Mutating a nanobody against a bacterial PIN domain protein

The target is a bacterial PIN domain-containing protein: MKFYAVIDTNVIVSALLKWNSVPGVVLQAVFNGFVVPVYNDEILNEYRNVLNRPKFGFSSELISETISQIESLGVMENALETVAEAMPDPKDIVFYSIALSHGKTAETHLVTGNVKHFPANPIVVTPRQMLDILCM

The starting binder is a nanobody (VHH) of 119 residues: QVQLQESGGGLVQAGGSLRLSCAASGSIHHHQQTGWYRQAPGKLRELVAAIILYKIKLYADSVKGRFTISRDNAKNTVYLQMNSLKAEDTAVYYCNAKAEQYTMEPRYWGQGTQVTVSS

Backbone model:
């Protein structure tokens, strides 16, 4: 069974800052084909904007290759599911909406380090929980 | 910088077992990822199993419970134990290794070993 995941930007940041970490393993599972990343244009643009912040010190080559691999290995989901729940950060709405929408056709998770930003829903998982699902 | 050589393939009846070996010509102890892929005729190369961060084992759903990946850094060798083989497992099997670095490090690939499962 293939797993689909919308990946919160901060999981990618954490992975690139420390490759030998649980977020790093999740991103490695994506690059190896165990997890299919799901995105839309807004999510990809957020990846570009956040990864390029000078405080992280990522090279332009690292950023462009990381996003290019996510694009080539993943699937575009354009349909936005309506989200009734209030969410503290409006940017999180698109991540959750895309995960719900793709979840109508395939088992889809939203992987985030901060599940409190999202509605209580079993599809919202930490990187550790995602790793456990992939069968530790 | 690392050359990989697979061995242990062959012809086996359905339900049988094989153990593939992947010998490295250089040290693999600093390669945090090692894995096995396979390619059947007319199909794309697909992931079979991987070891990530030296110890975390992931398997494709089609082989889970039947295949076991392992590595022996002292012998510079990666193994794939394949049990309960099916005709669908017929393919050329490739091992690979990748350093700890970001996604941009090259994967090192072996030449492949043929596994043929007769029904």
């Amino acid at each position: 069974m293939k797993f689909y995941a919308v990946i919160d930007t901060n999981v990618i940041v954490s992975a690139l800052l420390k490759w030998n970490s649980v977020p790093g393993v999740v991103l490695q599972a994506v690059f190896n084909g165990f997890v299919v990343p799901v995105y839309n244009d807004e999510i990809l643009n957020e990846y570009r904007n956040v990864l390029n912040r000078p405080k992280f010190g990522f090279s332009s080559e690292l950023i462009s290759e990381t996003i290019s691999q996510i694009e080539s290995l993943g699937v575009m989901e354009n349909a936005l599911e309506t989200v009734a729940e209030a969410m503290p950060d409006p940017k999180d709405i698109v991540f959750y909406s895309i995960a719900l929408s793709h979840g109508k056709t395939a088992e889809t998770h939203l992987v985030t380090g901060n599940v409190k930003h999202f509605p209580a829903n079993p599809i919202v998982v930490t990187p550790r929980q995602m790793l456990d699902i992939l069968c530790m | 910088q690392v050359q990989l050589q697979e061995s242990g393939g062959g012809l086996v009846q359905a339900g049988g077992s094989l153990r593939l070996s992947c010998a490295a010509s250089g040290s693999i102890h600093h390669h945090q990822q090692t894995g096995w892929y396979r390619q059947a005729p007319g199909k794309l190369r697909e992931l079979v199993a991987a070891i990530i961060l030296y110890k975390i084992k992931l398997y494709a759903d089609s082989v889970k419970g039947r295949f076991t990946i392992s590595r022996d850094n002292a012998k510079n060798t990666v193994y794939l134990q394949m049990n309960s083989l099916k005709a669908e497992d017929t393919a050329v099997y490739y091992c690979n290794a990748k350093a700890e670095q970001y996604t941009m490090e090259p994967r090192y690939w072996g030449q492949g070993t043929q596994v043929t499962v007769s029904s």

Residues are numbered sequentially along each chain, with no antibody scheme. The site combines target helices, carrying Val25, Gln28, Asn32, Leu62, Glu65 and Leu134, with loops carrying Trp19, Asn20 and Phe34. At the start, the binder's CDR2 and framework cover the hydrophobic patch around Val25 and Phe34, CDR3 reaches Leu62, and binder Gln33 and Arg107 hydrogen-bond to Asn32. All structures are computed, and every statement about binding rests on a prediction of interface quality, with nothing measured.

The first variant combines I56V and Y102R. Binder Ile56 in CDR2 rests on target Val25 and Leu131, and Tyr102 in CDR3 on Leu16 and Leu62. Predicted affinity increases, making this the current lead. Val56 keeps only Val25, while Arg102 lies against Trp19 and Leu62. Arginine's long, flat-tipped side chain suits an indole ring, which may help, though the two mutations cannot be separated.

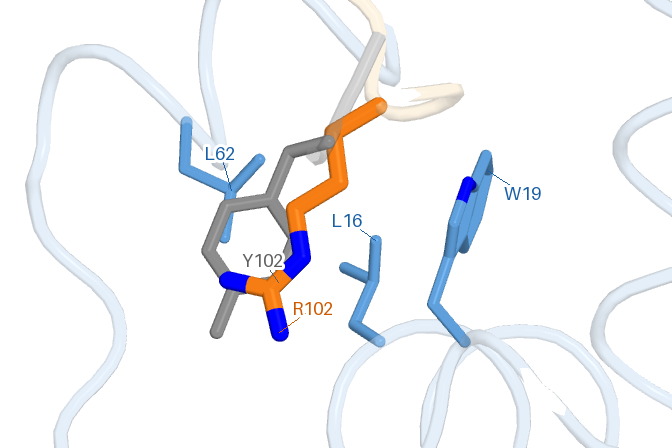
Y102R beside target Leu16, Trp19 and Leu62, with the old side chain gray, the new one orange and target residues blue. Dashes in these pictures mark polar contacts in a single prediction; the discussion ignores those that don't recur across predictions.

Next come Q33V in CDR1 and E100A in CDR3. Gln33 hydrogen-bonds to target Asn32, and Glu100 only grazes Trp19. The pair underperforms in silico and is dropped. The model cannot place this binder reliably, so there are no new contacts to read, and either mutation could be responsible.

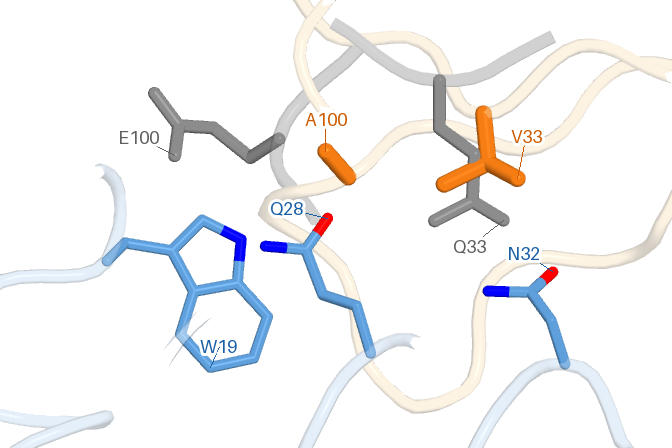
Q33V and E100A with target Trp19, Gln28 and Asn32.

T103D alters a CDR3 threonine that sits against target Phe31 and Thr66. It is predicted to impair binding, and the lead stands. No dependable pose emerges, but a carboxylate is plausibly unwelcome beside a phenyl ring and close to the target's own Glu65.

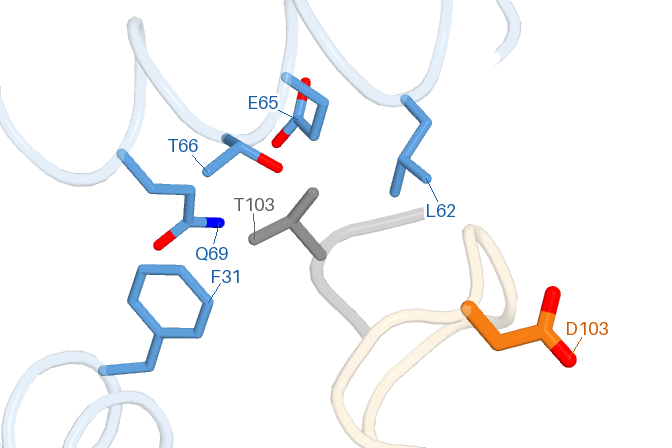
T103D laid onto the earlier design's pose, near target Phe31, Glu65 and Thr66.

Y59F removes the hydroxyl from a CDR2 tyrosine that just brushes target Phe34. Predicted affinity is essentially unchanged, and Tyr59 stays. Phenylalanine makes the same glancing contact, suggesting that the hydroxyl contributes little.

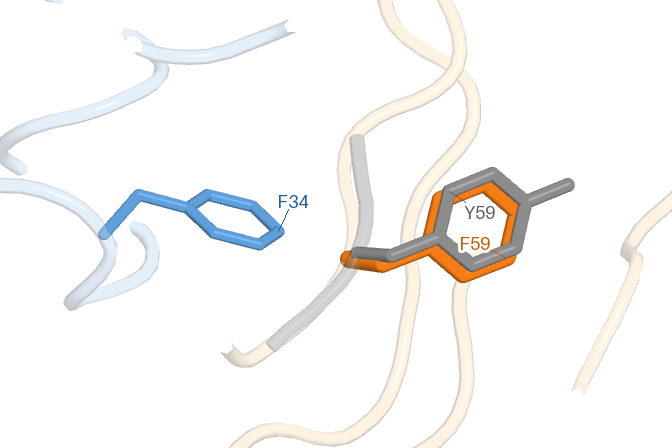
Y59F beside target Phe34.

The next variant carries H31D, L53N, A99L and Q101T. Binder His31 and Ala99 have no stable partner, Leu53 in CDR2 lies on target Trp19, Asn20 and Val25, and Gln101 rests on Trp19 while hydrogen-bonding to it through its backbone. This is a better predicted binder, and all four mutations enter the lead.

Thr101 packs against and hydrogen-bonds to Trp19. Asn53 touches Asn20, Asp31 skims it, and Leu99 stays clear of the target. Elsewhere in CDR3, Arg102 gains a backbone hydrogen bond to target Gln69, and Met104 reaches Ser68. The loop may be better seated, but no single mutation can take the credit.

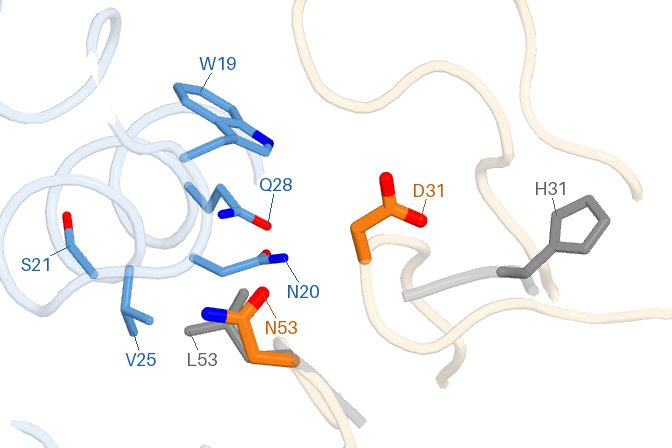
L53N and H31D with target Trp19, Asn20, Ser21, Val25 and Gln28.

Q33V, R102P, M104G and R107N are then tried together. In the current lead, Gln33 hydrogen-bonds to target Gln28 and Asn32, and Arg107 to Asn32. Arg102 has its contacts with Trp19, Leu62 and Gln69, while Met104 lies on Ser68 and Gln69 and makes a backbone hydrogen bond to Glu65. Predicted affinity decreases, so none is kept.

Val33 touches Gln28, and Pro102 touches Leu16, Trp19 and Leu62, but Gly104 and Asn107 have no lasting contact. Binder Thr101 also leaves Trp19, and Lys64 loses its bond to the backbone of target Leu134. Too much changes to single out a cause.

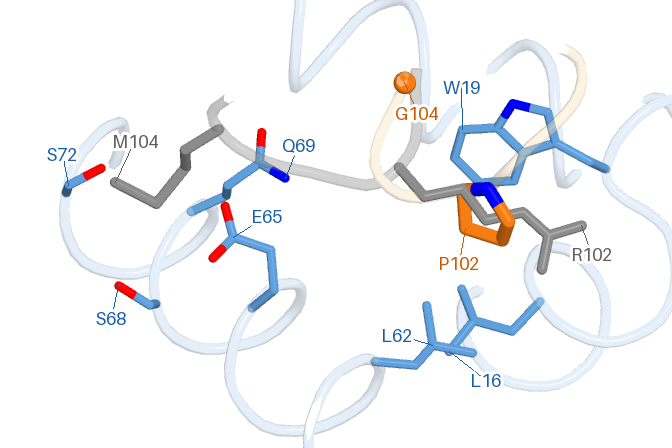
R102P and M104G with target Leu16, Trp19, Leu62, Glu65, Ser68 and Gln69.

L58N puts an amide in CDR2 where leucine nestles among target Ala29, Phe34 and Leu134. The predicted loss is large, and the mutation is discarded. The complex has no trustworthy pose. Asparagine is close to leucine in size, but burying its polar end among these greasy groups would probably be costly.

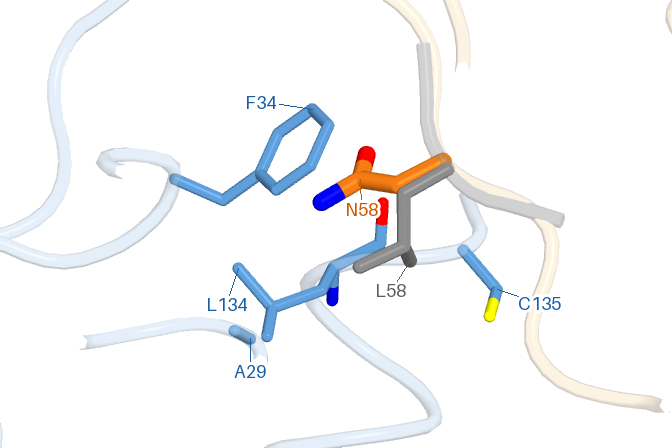
L58N laid onto the earlier design's pose, among target Ala29, Phe34, Leu134 and Cys135.

L58I replaces the same leucine, in that same hydrophobic patch, with its isomer. It is a far poorer predicted binder, and Leu58 remains. Isoleucine holds only target Phe34, and binder Met104 comes away from Ser68. Shape seems to matter as well as hydrophobicity: isoleucine branches nearer the backbone and apparently cannot fill the space as leucine does.

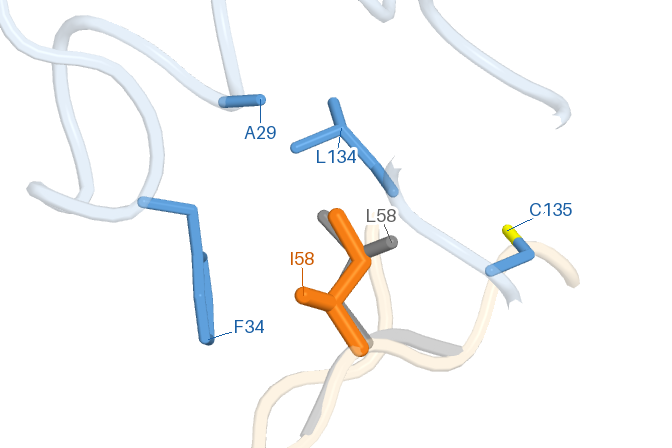
L58I among target Ala29, Phe34, Leu134 and Cys135.

R102P and M104G now appear as a pair, replacing the arginine on target Trp19 and Leu62 and the methionine on Ser68 and Gln69. The variant underperforms in silico and is set aside. Pro102 again touches Leu16, Trp19 and Leu62, but the backbone bond to Gln69 is gone, and Gly104 hardly reaches Glu65. Binder Thr101 loses Trp19, although Asn53 picks up Val25. A rigid proline near a flexible glycine may reshape CDR3. These two suffice for a predicted loss without any change at binder positions 33 and 107.

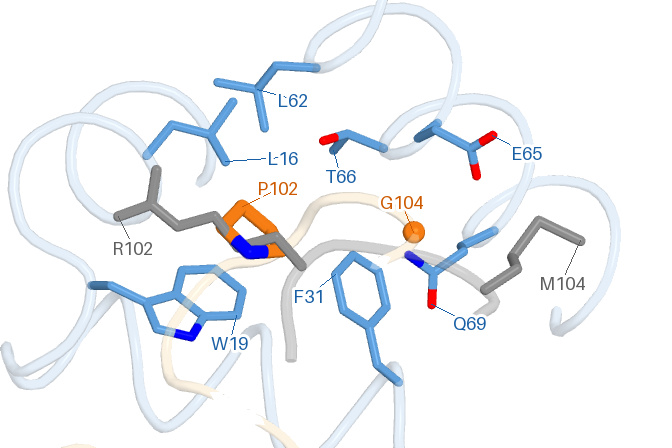
R102P and M104G with target Leu16, Trp19, Phe31, Leu62, Glu65 and Gln69.

R107L exchanges the CDR3 arginine that hydrogen-bonds to target Asn32. Predicted affinity falls, so Arg107 is retained. Leucine finds no partner. Binder Leu47 now touches Asn32 and Arg102 bonds to the backbone of Leu16, while Lys64 and Met104 lose their contacts with Leu134 and Ser68, respectively. A long polar side chain may help position the binder at this stage.

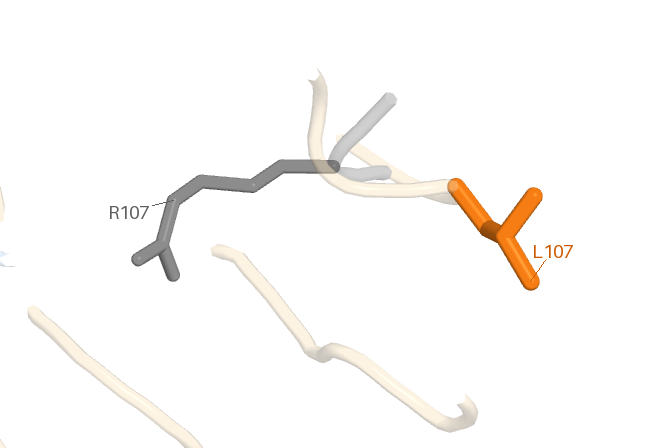
R107L, with the old binder laid onto the new pose and no target residue close enough to draw.

H30A trims a CDR1 histidine that lightly touches target Asn20. The prediction is about level, and the lead keeps His30. Alanine makes no consistent contact, so this position looks peripheral.

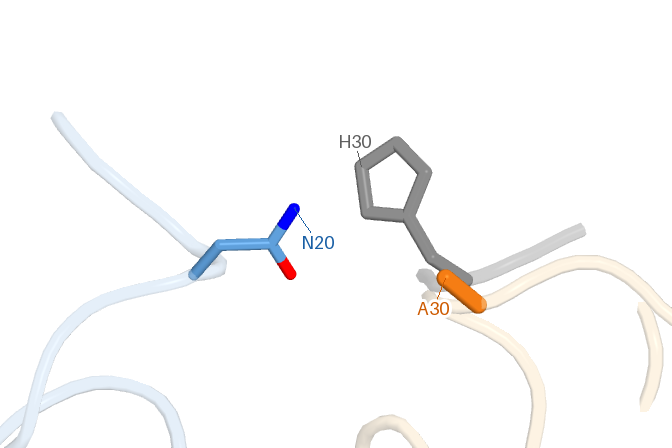
H30A near target Asn20.

R102S shortens the arginine that spans target Trp19 and Leu62 and bonds to Gln69 through its backbone. It is predicted to impair binding and is not adopted. Serine has no firm hold on the target. Binder Thr101 and Met104 lose their hydrogen bonds to Trp19 and Glu65, and Leu58 leaves Ala29, though Asn53 gains Val25. This single mutation suggests that arginine's reach helps seat the whole loop.

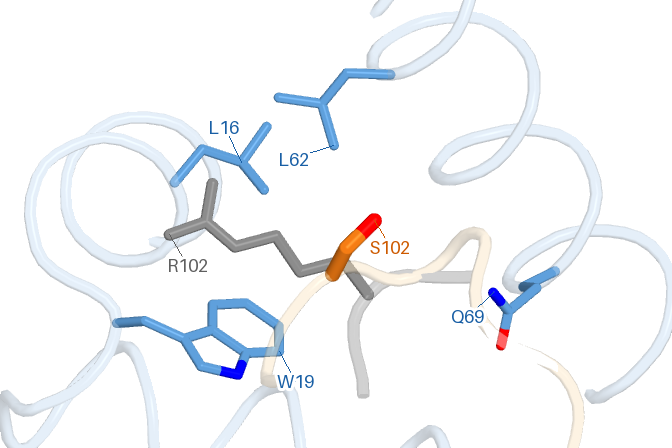
R102S with target Leu16, Trp19, Leu62 and Gln69.

T101E changes the threonine that both leans on and hydrogen-bonds to target Trp19. The result is a predicted loss, leaving the lead as it is. Glutamate still touches the tryptophan, but without the bond. Binder Arg102 loses Gln69 and Met104 loses Ser68, while Asn53 again gains Val25. A compact hydroxyl-bearing residue probably fits here better than a long acidic one.

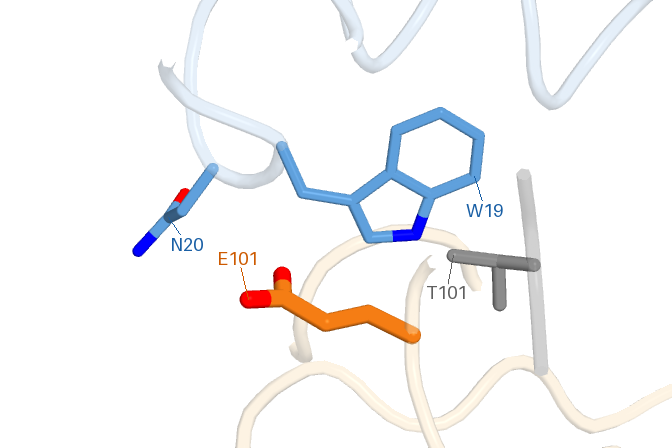
T101E near target Trp19 and Asn20, with the old binder laid onto the new pose.

N53H and R102L act on either side of the target's Trp19 loop, where Asn53 touches Asn20 and Arg102 holds Trp19, Leu62 and Gln69. Together they give a poorer predicted binder, and neither is carried forward. His53 is well connected, touching Trp19, Asn20 and Gln28 and hydrogen-bonding to Gln28 and the Trp19 backbone. Leu102, however, keeps only Trp19, binder Thr101 loses its hydrogen bond, and Met104 lets go of Glu65 and Ser68. Weakened CDR3 contacts may outweigh whatever histidine adds, though histidine is not tested alone.

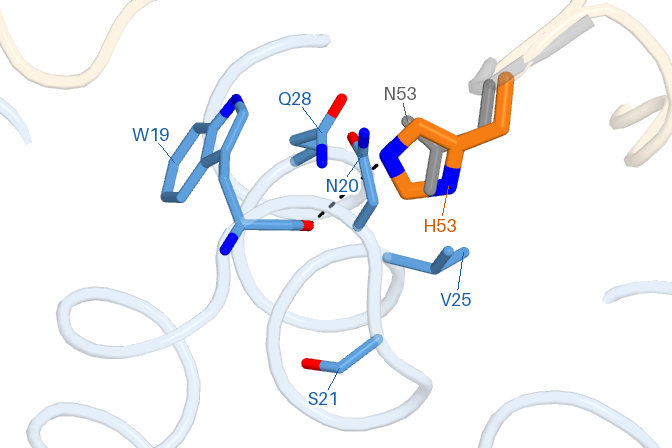
N53H with target Trp19, Asn20, Ser21, Val25 and Gln28.

K98L replaces a lysine at the base of CDR3 that has no regular contact with the target. It outperforms the current lead in silico and takes its place. Leu98 does not engage the target either, but other contacts shift. Binder Asn53 gains Val25, Thr101 gains Gln28, and Met104 trades Glu65 and Ser68 for Phe31, while Gln33 loses its bond to Gln28. The effect is presumably indirect, perhaps through how CDR3 folds against the nanobody.

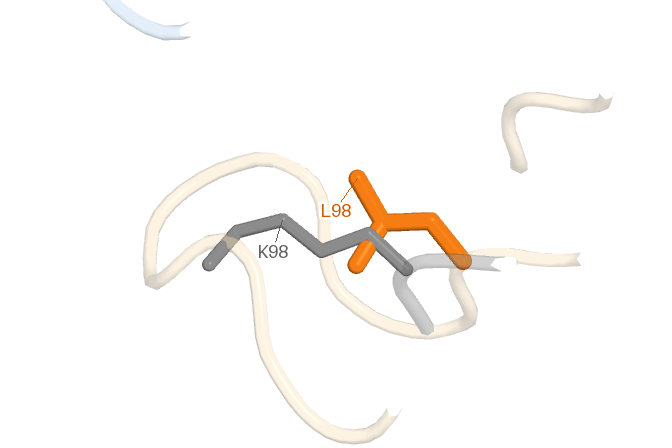
K98L, with no target residue close enough to draw.

T103Y introduces an aromatic ring where threonine now lies against target Glu65. Predicted affinity decreases sharply, and Thr103 stays. Tyrosine still touches Glu65, but binder Arg102 loses its bond to Gln69, Thr101 leaves Gln28 and Asn53 leaves Val25. New contacts from Gln33 to Gln28 and Met104 to Gln69 do not compensate. Taken with T103D, this suggests a position that tolerates neither bulk nor negative charge.

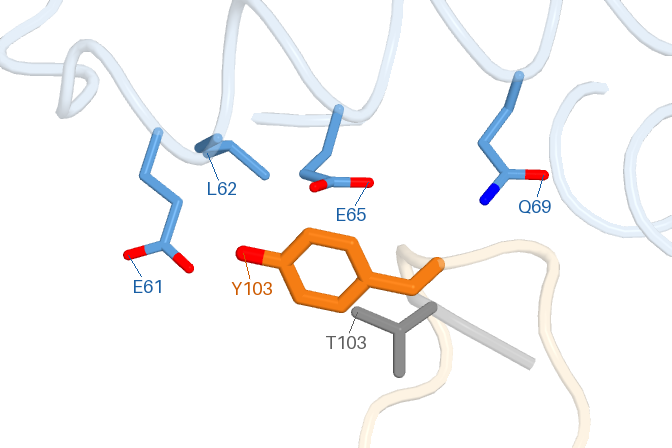
T103Y with target Glu61, Leu62, Glu65 and Gln69.

Q33V is now made alone, removing a glutamine that hydrogen-bonds to target Asn32. It is predicted to improve binding and becomes the lead. Val33 has no persistent target contact, but binder Ile52 gains Ala29, and Asn53 hydrogen-bonds to Gln28 and the Trp19 backbone, while Thr101 leaves Gln28. The smaller residue may let CDR2 settle closer. Both earlier variants containing Q33V underperform in silico, which could reflect their other mutations or their different backgrounds.

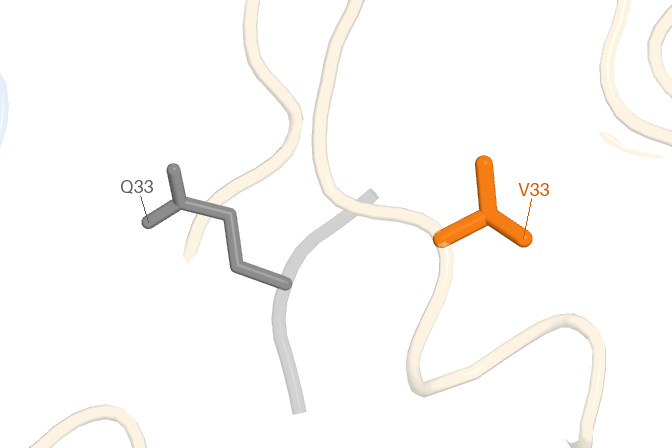
Q33V, with the old binder laid onto the new pose and no target residue close enough to draw.

This design is the best overall, a far better predicted binder than the start, with a confidently modelled interface. It carries H31D, Q33V, L53N, I56V, K98L, A99L, Q101T and Y102R: QVQLQESGGGLVQAGGSLRLSCAASGSIHHDQVTGWYRQAPGKLRELVAAIINYKVKLYADSVKGRFTISRDNAKNTVYLQMNSLKAEDTAVYYCNALLETRTMEPRYWGQGTQVTVSS

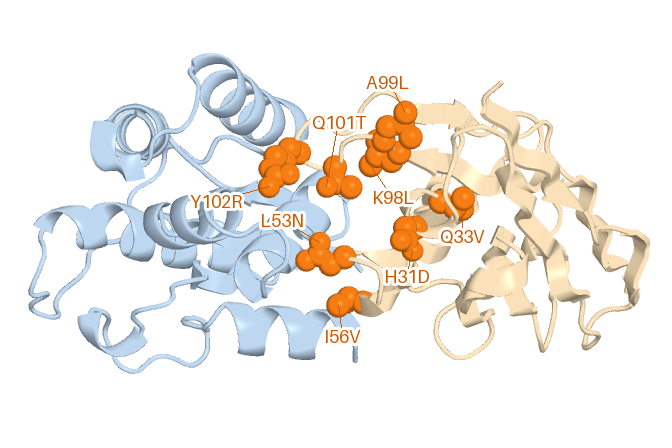
The whole final complex, with the target pale blue, the binder pale orange and side chains that differ from the start as orange spheres.

The predictions favor a closely fitted hydrophobic face over target Val25, Ala29, Phe34, Leu134 and Cys135. Binder Leu47, Ala50, Ile52, Val56 and Leu58 provide it, and position 58 calls for leucine over either asparagine or isoleucine. Around this face, Asn53 hydrogen-bonds to the Trp19 loop and Gln28, and framework Asp61 and Lys64 bond to the backbone at the target's two ends.

In CDR3, they favor threonine at 101 against target Trp19, a long arginine at 102 across Trp19 and Leu62, and a small neutral threonine at 103 beside Glu65. Met104 covers Phe31 and Asn32 in the best design. Arg107 is preferred to leucine, although its bond to Asn32 is absent from the final model. Binder positions 33 and 98 do well with valine and leucine, without touching the target.

The changes to avoid, by these predictions, are acids at 101 or 103, a bulky ring at 103, a short side chain at 102, and proline at 102 paired with glycine at 104. Binder Glu105 remains close to the like charge of target Glu65, a possible liability that no variant tests.